The target was a bacterial dinitrogenase iron-molybdenum cofactor biosynthesis domain-containing protein.

Target sequence: MLIACATDNGTEFCIRHFGDAIYYDIYEIDSNSIVFINRIENTTEEEKKHADPNKAKGILSILKKENINIAITKVFGPNIKRISKKLLPVISENILIEESLNELQKNYDLLLNILSKSNHSYFDLLSNKEVILNE

Starting minibinder: MLSEELQEKIEKFTENYKKQKAIGLKIDFEFFLEMFEERLYGIDITEEEYEEIEKELKKIYEEENQ

Modelled complex:
């Protein structure tokens, strides 16, 4: 499964909403490995407007085209409902990407089941639970 | 008065925040509150319950960031 990590430095999740990250670092996870694949830069607009809702739409489109299954960050903000229609948002309260990826890997089989159902939901990494979003 | 479920969510969130702060997490109260609010999606809470949550989280944040 392919995971997009919202980050400014490649080590820590950003401390802004998902759509405002400088980079989206792509990892592939299976039950045996975690492999860095690629970095996507958030340069969809040269205008660089913070908290711009259209920025989140642009990056979502790109992530969907790249067959990204999961997006992970500390805060998605109000766009979590839109994001959940295209991929599974995972809320991580941890600062370190590596720790969160290890925790995701421990839940690999659960996450596969969630992805197969195509629910309108998010996954809370602190509780290891899927939460259904109301429409 | 917060339900037992909401109290447990605050406790678990706070426990993890202390761990992340110890290894370098630096955020203001607004972002701290937003991180917790993400755990409330899909839960019906009253305006009064939300105000109690915010008050409790502000108290915790101030204690941790004196």
């Amino acid at each position: 499964m392919l995971i997009a990590c919202a980050t400014d430095n490649g080590t820590e999740f950003c401390i802004r909403h998902f759509g405002d990250a400088i980079y989206y670092d792509i990892y592939e996870i299976d039950s045996n490995s975690i492999v860095f694949i690629n970095r996507i830069e958030n340069t969809t607009e040269e205008e660089k407007k913070h908290a711009d809702p259209n920025k989140a739409k642009g990056i979502l489109s790109i992530l969907k085209k790249e067959n990204i299954n999961i997006a992970i960050t500390k805060v998605f903000g109000p766009n979590i409902k839109r994001i959940s229609k295209k991929l599974l948002p995972v809320i991580s309260e941890n600062i370190l990407i590596e720790e969160s990826l290890n925790e995701l890997q421990k839940n690999y089989d659960l996450l596969l089941n969630i992805l197969s159902k195509s629910n309108h939901s998010y996954f809370d990494l602190l509780s290891n639970k899927e939460v259904i979003l109301n429409e | 008065m917060l339900s037992e479920e909401l109290q447990e969510k605050i406790e678990k969130f706070t426990e993890n925040y202390k761990k992340q702060k110890a290894i370098g997490l630096k955020i203001d109260f607004e972002f701290f509150l937003e991180m917790f609010e993400e755990r409330l999606y899909g839960i019906d809470i009253t305006e009064e319950e939300y105000e109690e949550i915010e008050k409790e989280l502000k108290k915790i944040y101030e204690e941790e960031n004196q």

All structures and outcomes described here were computed by a model, and none was measured.

## Design 1: positions 13 and 34

When the binder changes phenylalanine 13 to arginine and glutamate 34 to serine were introduced, the predicted complex was far weaker. In the starting design, Phe13 on helix 1 had rested against the target's Glu93, while Glu34 on helix 2 hydrogen-bonded to the target's His17 and touched Val75. Serine was probably too short to do the same, but the variant could not be placed reliably, and neither change could be singled out.

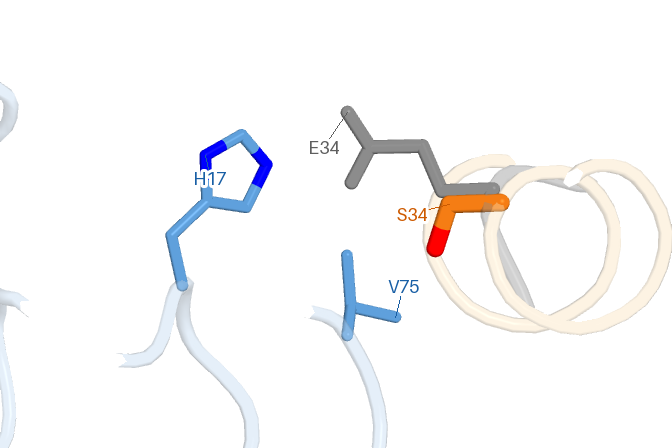
Glutamate 34 to serine, overlaid on the starting pose near the target's His17 and Val75, with the old side chain gray, the new one orange and target residues blue. In every panel, a dashed line is a polar contact in that particular model; some don't hold up in repeat predictions, and the text doesn't count them.

## Design 2: positions 23 and 25

Isoleucine 23 to leucine with leucine 25 to histidine was classed as lowering predicted affinity. Ile23 on helix 1 had lain against the target's Ile95 and Leu96, whereas leucine only grazed Leu96. In the following loop, His25 settled against the target's Ile95 but gave up leucine's faint contacts with Ile15 and Lys74. The binder's Gln20 also lost its hydrogen bond to the target's Asn94.

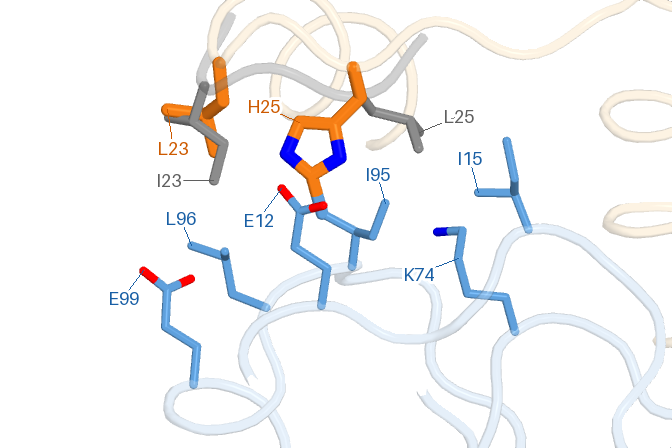
Isoleucine 23 to leucine and leucine 25 to histidine, with the target's Ile15, Lys74, Ile95 and Leu96.

## Design 3: positions 27 and 31

Isoleucine 27 to methionine with phenylalanine 31 to tyrosine greatly weakened predicted binding. Both original residues had touched the target's Ile15, and Phe31 on helix 2 also met Arg16, Lys74 and Val75. A longer chain or an added hydroxyl may have fitted this patch poorly, though no dependable structure emerged to show it.

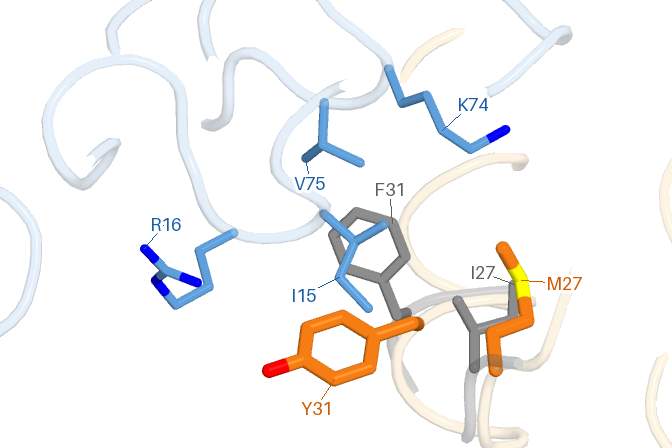
Isoleucine 27 to methionine and phenylalanine 31 to tyrosine, with the target's Ile15, Arg16, Lys74 and Val75.

## Design 4: positions 25 and 39

The variant with leucine 25 to methionine and arginine 39 to serine had a looser modelled grip. Met25 made firmer contact with the target's Lys74 and Ile95. However, Arg39 on helix 2 had formed salt bridges with the target's Glu93 and Asp124, and serine merely brushed Tyr122. Removing a positive charge from this acidic patch was the likelier cause.

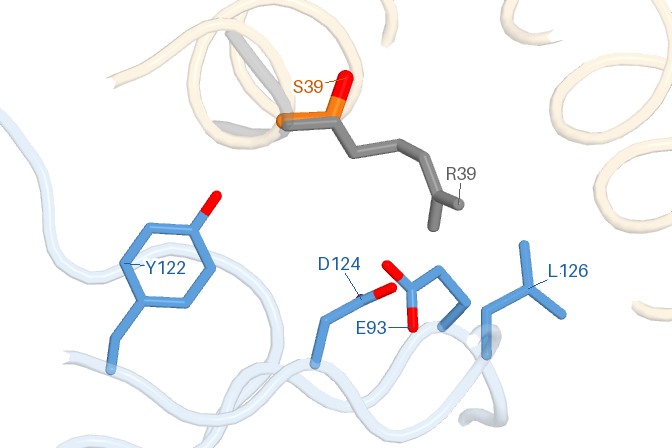
Arginine 39 to serine, with the target's Glu93, Tyr122 and Asp124.

## Design 5: position 38

With glutamate 38 to threonine applied, binding was expected to stay about the same. Glu38 on helix 2 had touched the target's Val75, Phe76 and Ile91 and hydrogen-bonded to the backbone of Phe76 and Gly77. Threonine lost those bonds, kept the Ile91 contact and a main-chain bond to the target's Tyr122, and now leaned on that tyrosine. The contacts did not explain why this cost so little, and the starting design remained the current lead.

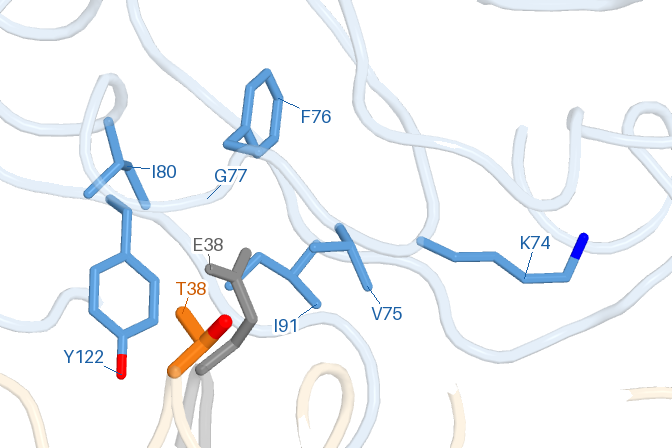
Glutamate 38 to threonine, with the target's Val75, Phe76, Gly77, Ile91 and Tyr122.

## Design 6: position 23

When isoleucine 23 to leucine was introduced alone, the predicted complex was essentially no different. Leucine only skimmed the target's Ile95 and Glu99, so isoleucine's closer fit against Ile95 and Leu96 seemed dispensable. This pointed to His25, alone or in combination, as the problem in design 2.

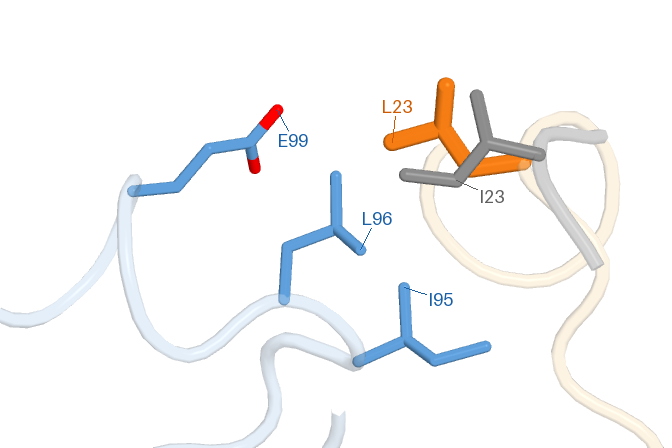
Isoleucine 23 to leucine, with the target's Ile95, Leu96 and Glu99.

## Design 7: positions 38 and 41

Glutamate 38 to phenylalanine with tyrosine 41 to methionine came out as affinity-reducing in the model. The new ring spread over the target's Val75, Phe76, Gly77, Ile80 and Ile91, but could not replace glutamate's side-chain hydrogen bonds. In the loop after helix 2, Met41 kept the target's Leu133 but lost tyrosine's contacts with Ile80 and Tyr122. Either loss could have mattered.

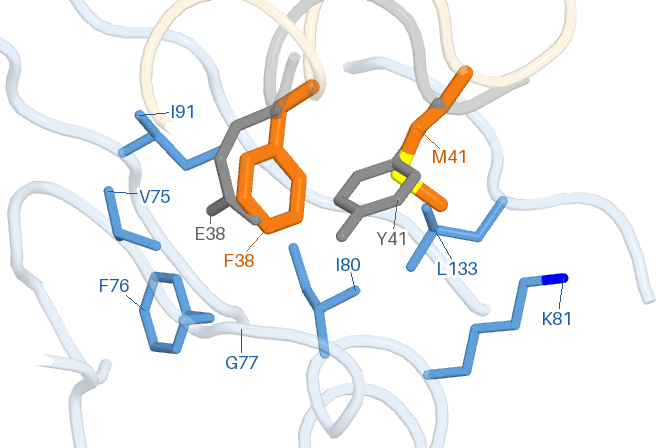
Glutamate 38 to phenylalanine and tyrosine 41 to methionine, with the target's Val75, Phe76, Ile80, Ile91 and Leu133.

## Design 8: positions 23 and 41

Isoleucine 23 to lysine with tyrosine 41 to leucine improved predicted binding, and this design became the current lead. Lys23 exchanged hydrophobic contacts for a salt bridge with the target's Glu99. Leu41 still reached the target's Ile80 and Leu133, though not Tyr122, and the binder's Asn16 gained a hydrogen bond to the target's Glu93. The charge pair was a plausible source of the gain, but was not tested alone.

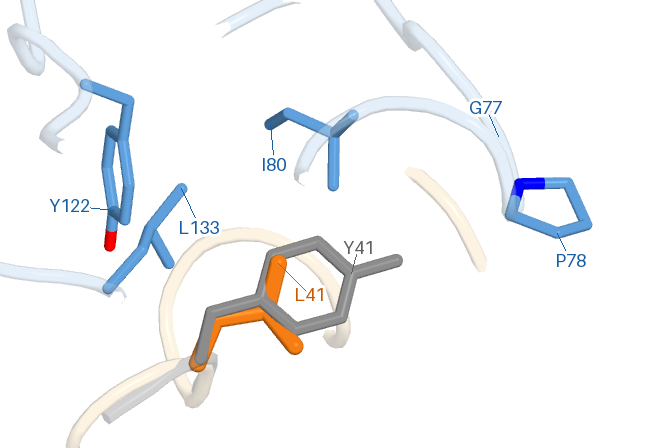
Tyrosine 41 to leucine, with the target's Ile80, Tyr122 and Leu133.

## Design 9: positions 12 and 20

The variant with lysine 12 to leucine and glutamine 20 to asparagine had a tighter predicted grip, making it the current lead. On helix 1, Leu12 gave up a hydrogen bond to the backbone of the target's Leu126 but offered that residue a hydrophobic partner. The shorter Asn20 traded a bond to the target's Asn94 for one to the Glu93 backbone, keeping its bond to the Ile95 backbone. The binder's Asn16 also switched to the Glu93 backbone. Small amides apparently suited this exposed main chain, although Leu12 may have contributed.

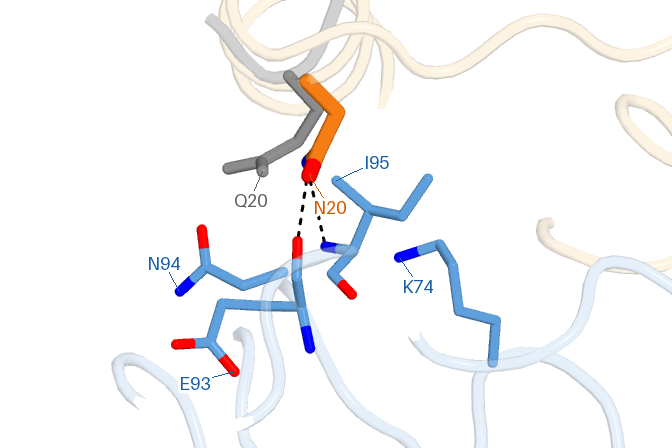
Glutamine 20 to asparagine, with the target's Glu93, Asn94 and Ile95.

## Design 10: positions 25, 37 and 38

With leucine 25 to tyrosine, glutamate 37 to glutamine and glutamate 38 to glutamine applied, binding was expected to weaken. Tyr25 added a hydrogen bond to the target's Lys74, and position 37 had no lasting target contact in either form. Gln38 bonded to the backbone of the target's Lys74 and Phe76, rather than Phe76 and Gly77. The binder's Asn16 and Asn20 also lost bonds to the target's backbone, so the cause could not be localized.

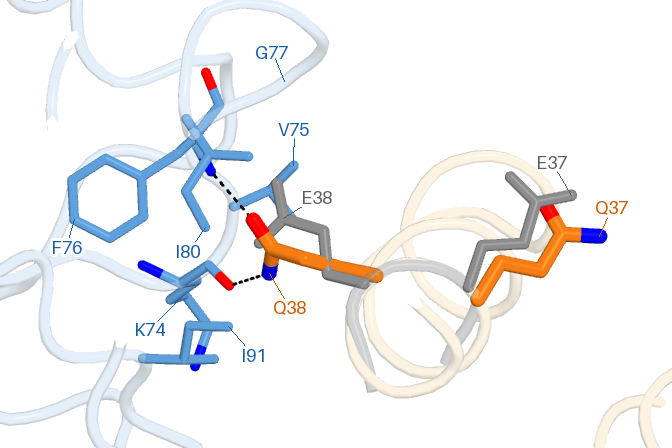
Glutamate 37 to glutamine and glutamate 38 to glutamine, with the target's Lys74, Phe76 and Gly77.

## Design 11: position 35

When methionine 35 to glutamate was introduced, the predicted complex was tighter, and it became the current lead. Met35 on helix 2 had simply rested against the target's Lys74 and Val75. Glutamate kept the Val75 contact and formed a salt bridge with Lys74. With no other change involved, this was good evidence for placing a negative charge beside that lysine.

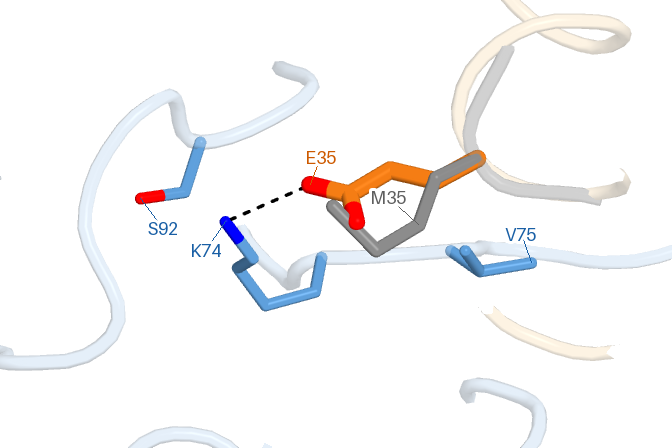
Methionine 35 to glutamate, with the target's Lys74 and Val75.

## Design 12: position 16

Asparagine 16 to leucine was classed as reducing predicted affinity. Leucine still touched the target's Glu93 and Leu126, but could not hydrogen-bond to the Glu93 backbone. Similar bulk evidently did not make up for losing the polar group.

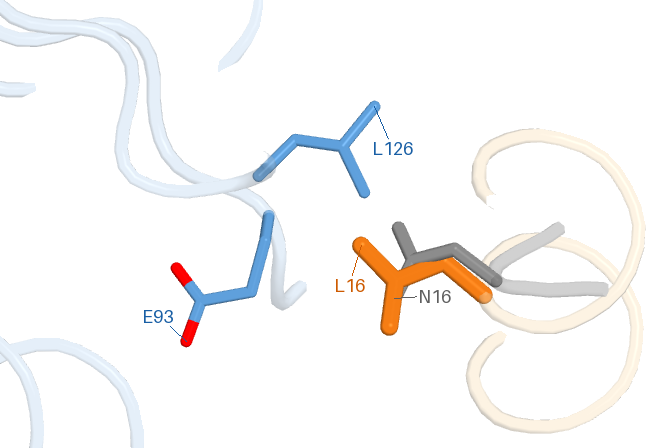
Asparagine 16 to leucine, with the target's Glu93 and Leu126.

## Design 13: position 38

Glutamate 38 to leucine sharply weakened predicted binding. Leucine kept contact with the target's Val75, Ile80 and Ile91 but lost the hydrogen bonds to the Phe76 and Gly77 backbone. The binder's Arg39 also lost its bond to the backbone of the target's Ser92. Since threonine had shed the same Phe76 and Gly77 bonds harmlessly in the starting design, side-chain shape or the surrounding interface probably mattered too.

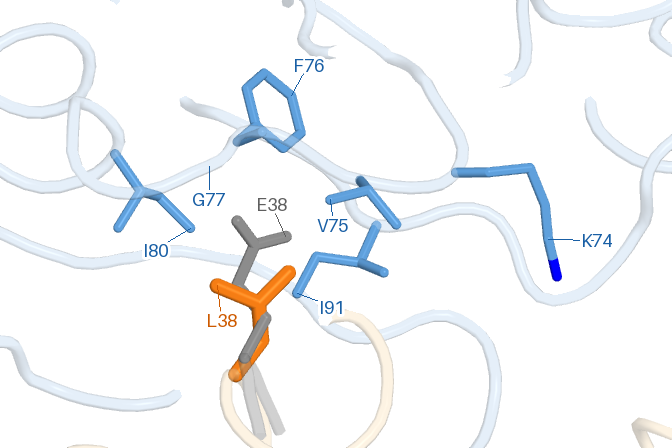
Glutamate 38 to leucine, with the target's Val75, Phe76, Gly77, Ile80 and Ile91.

## Design 14: positions 25, 43 and 45

The variant with leucine 25 to tyrosine, isoleucine 43 to phenylalanine and isoleucine 45 to valine had a tighter modelled grip and became the current lead. Where Leu25 had met only the target's Ile95, tyrosine spanned Ile15, Lys74 and Ile95. In the loop after helix 2, Phe43 reached the target's Val131, which isoleucine had not, while position 45 still made no stable contact. The larger rings probably covered more nonpolar surface, but their contributions were not separated.

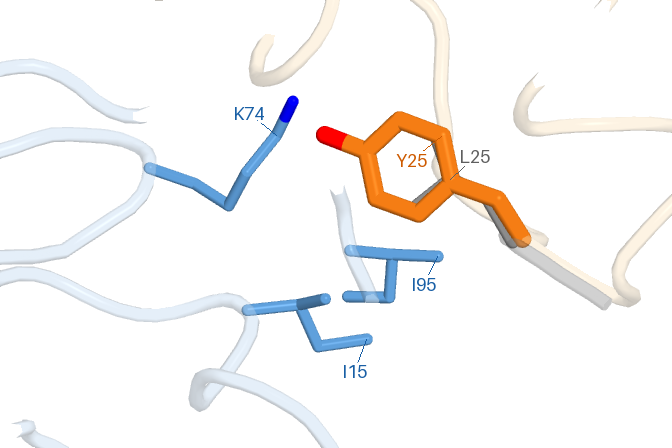
Leucine 25 to tyrosine, with the target's Ile15, Lys74 and Ile95.

## Design 15: positions 25 and 38

With tyrosine 25 to asparagine and glutamate 38 to threonine applied, binding was expected to weaken greatly. Asn25 retained only the target's Ile95, and the binder's Ile27 lost contact with the target's Ile15. Thr38 touched only the target's Ile91, without glutamate's hydrogen bonds. Threonine's earlier neutrality suggested that losing the ring was costly, although this interface may have depended more on Glu38.

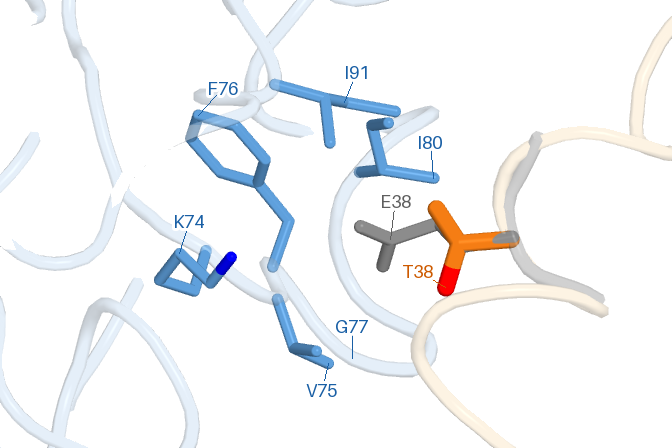
Glutamate 38 to threonine, with the target's Val75, Phe76, Gly77, Ile80 and Ile91.

## Design 16: positions 38 and 41

When glutamate 38 to arginine and leucine 41 to valine were introduced, the predicted complex was much weaker. Arg38 lay against the target's Gly77 and Pro78, abandoning glutamate's hydrogen bonds and hydrophobic contacts. Val41 preserved leucine's main-chain bond to the target's Tyr122. The long, positive arginine was therefore the stronger suspect.

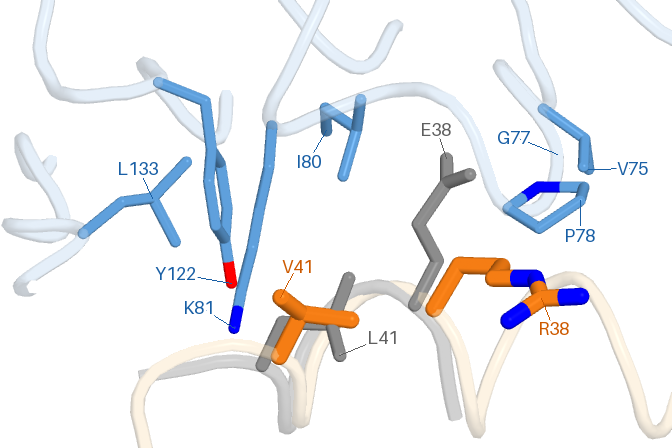
Glutamate 38 to arginine and leucine 41 to valine, with the target's Gly77, Pro78 and Tyr122.

## Design 17: positions 35 and 39

Glutamate 35 to tyrosine with arginine 39 to asparagine was classed as strongly reducing predicted affinity. The changes removed the charges that had paired Glu35 with the target's Lys74 and Arg39 with the target's Asp124. That loss was consistent with designs 4 and 11, but the model found no convincing arrangement in which to examine the new residues.

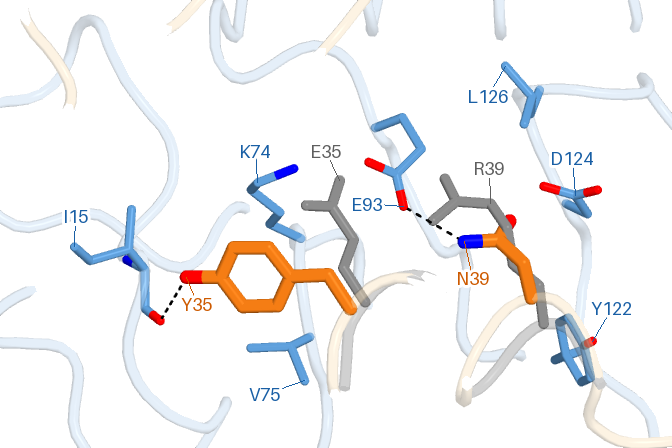
Glutamate 35 to tyrosine and arginine 39 to asparagine, with the target's Lys74, Val75, Tyr122 and Asp124.

## Design 18: positions 25 and 42

Tyrosine 25 to glutamine with glycine 42 to proline weakened predicted binding. Gln25 hydrogen-bonded to the target's Lys74 and still touched Ile95, but no longer covered Ile15. Pro42 made firmer contact than glycine with the target's Val131, while the binder's Arg39 lost its main-chain bond to the target's Tyr122. Either the missing ring or a stiffer loop could have been responsible.

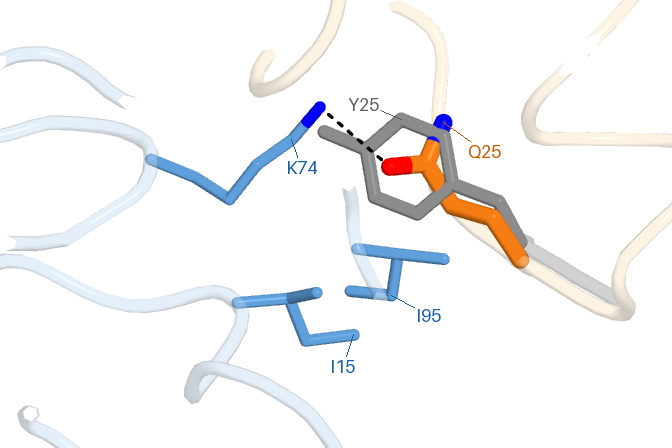
Tyrosine 25 to glutamine, with the target's Ile15, Lys74 and Ile95.

## Design 19: positions 20 and 38

The variant with asparagine 20 to leucine and glutamate 38 to glutamine had a looser predicted grip. Leu20 still touched the target's Asn94 but could not bond to the Glu93 and Ile95 backbone. Gln38 again bonded to the backbone of the target's Lys74 in place of Gly77, and it lost contact with Ile80. Both changes disturbed backbone recognition, so either might have explained the decline.

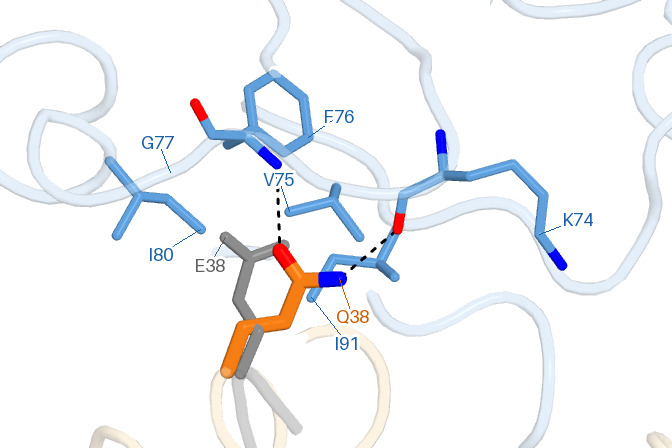
Glutamate 38 to glutamine, with the target's Lys74, Phe76, Gly77 and Ile80.

## The final design

Design 14 was the best overall, combining its own changes with those from designs 8, 9 and 11. Its interface was confidently modelled, and its predicted binding was far better than that of the starting design.

Final sequence: MLSEELQEKIELFTENYKKNKAKGYKIDFEFFLEEFEERLLGFDVTEEEYEEIEKELKKIYEEENQ

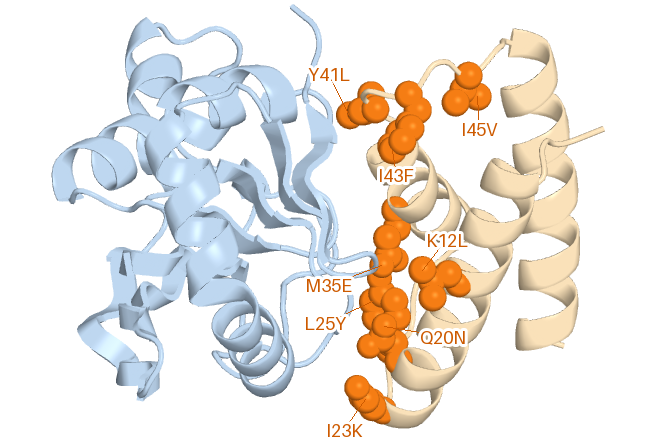
The final complex, with the target pale blue, the binder pale orange and side chains that differ from the start as orange spheres.

## What the predictions favored

The predictions favored complementary charges: binder Glu35 beside the target's Lys74, Arg39 beside Asp124, and Lys23 beside Glu99. Of these, only Glu35 was tested alone.

They also favored polar side chains facing exposed target backbone, with binder Asn16 and Asn20 along the target's Glu93 to Ile95, and Glu38 at Phe76 and Gly77. Binder Glu34, bonded to the target's His17, was retained as well.

Hydrophobic and aromatic residues completed the preferred interface. Binder Tyr25, Ile27 and Phe31 covered the target patch formed by Ile15, Lys74, Val75 and Ile95. Binder Leu12 and Phe13 met the target's Leu126, and Phe43 met Val131. Much of this support came from combined changes.

The clearest things to avoid were leucine at binder positions 16 and 38, each unfavorable alone. No replacement for Glu38 improved a design, and threonine was tolerated only in the starting one. With less certainty, the predictions also disfavored leucine at binder position 20, smaller polar residues at 25, and loss of the charges at 35 and 39.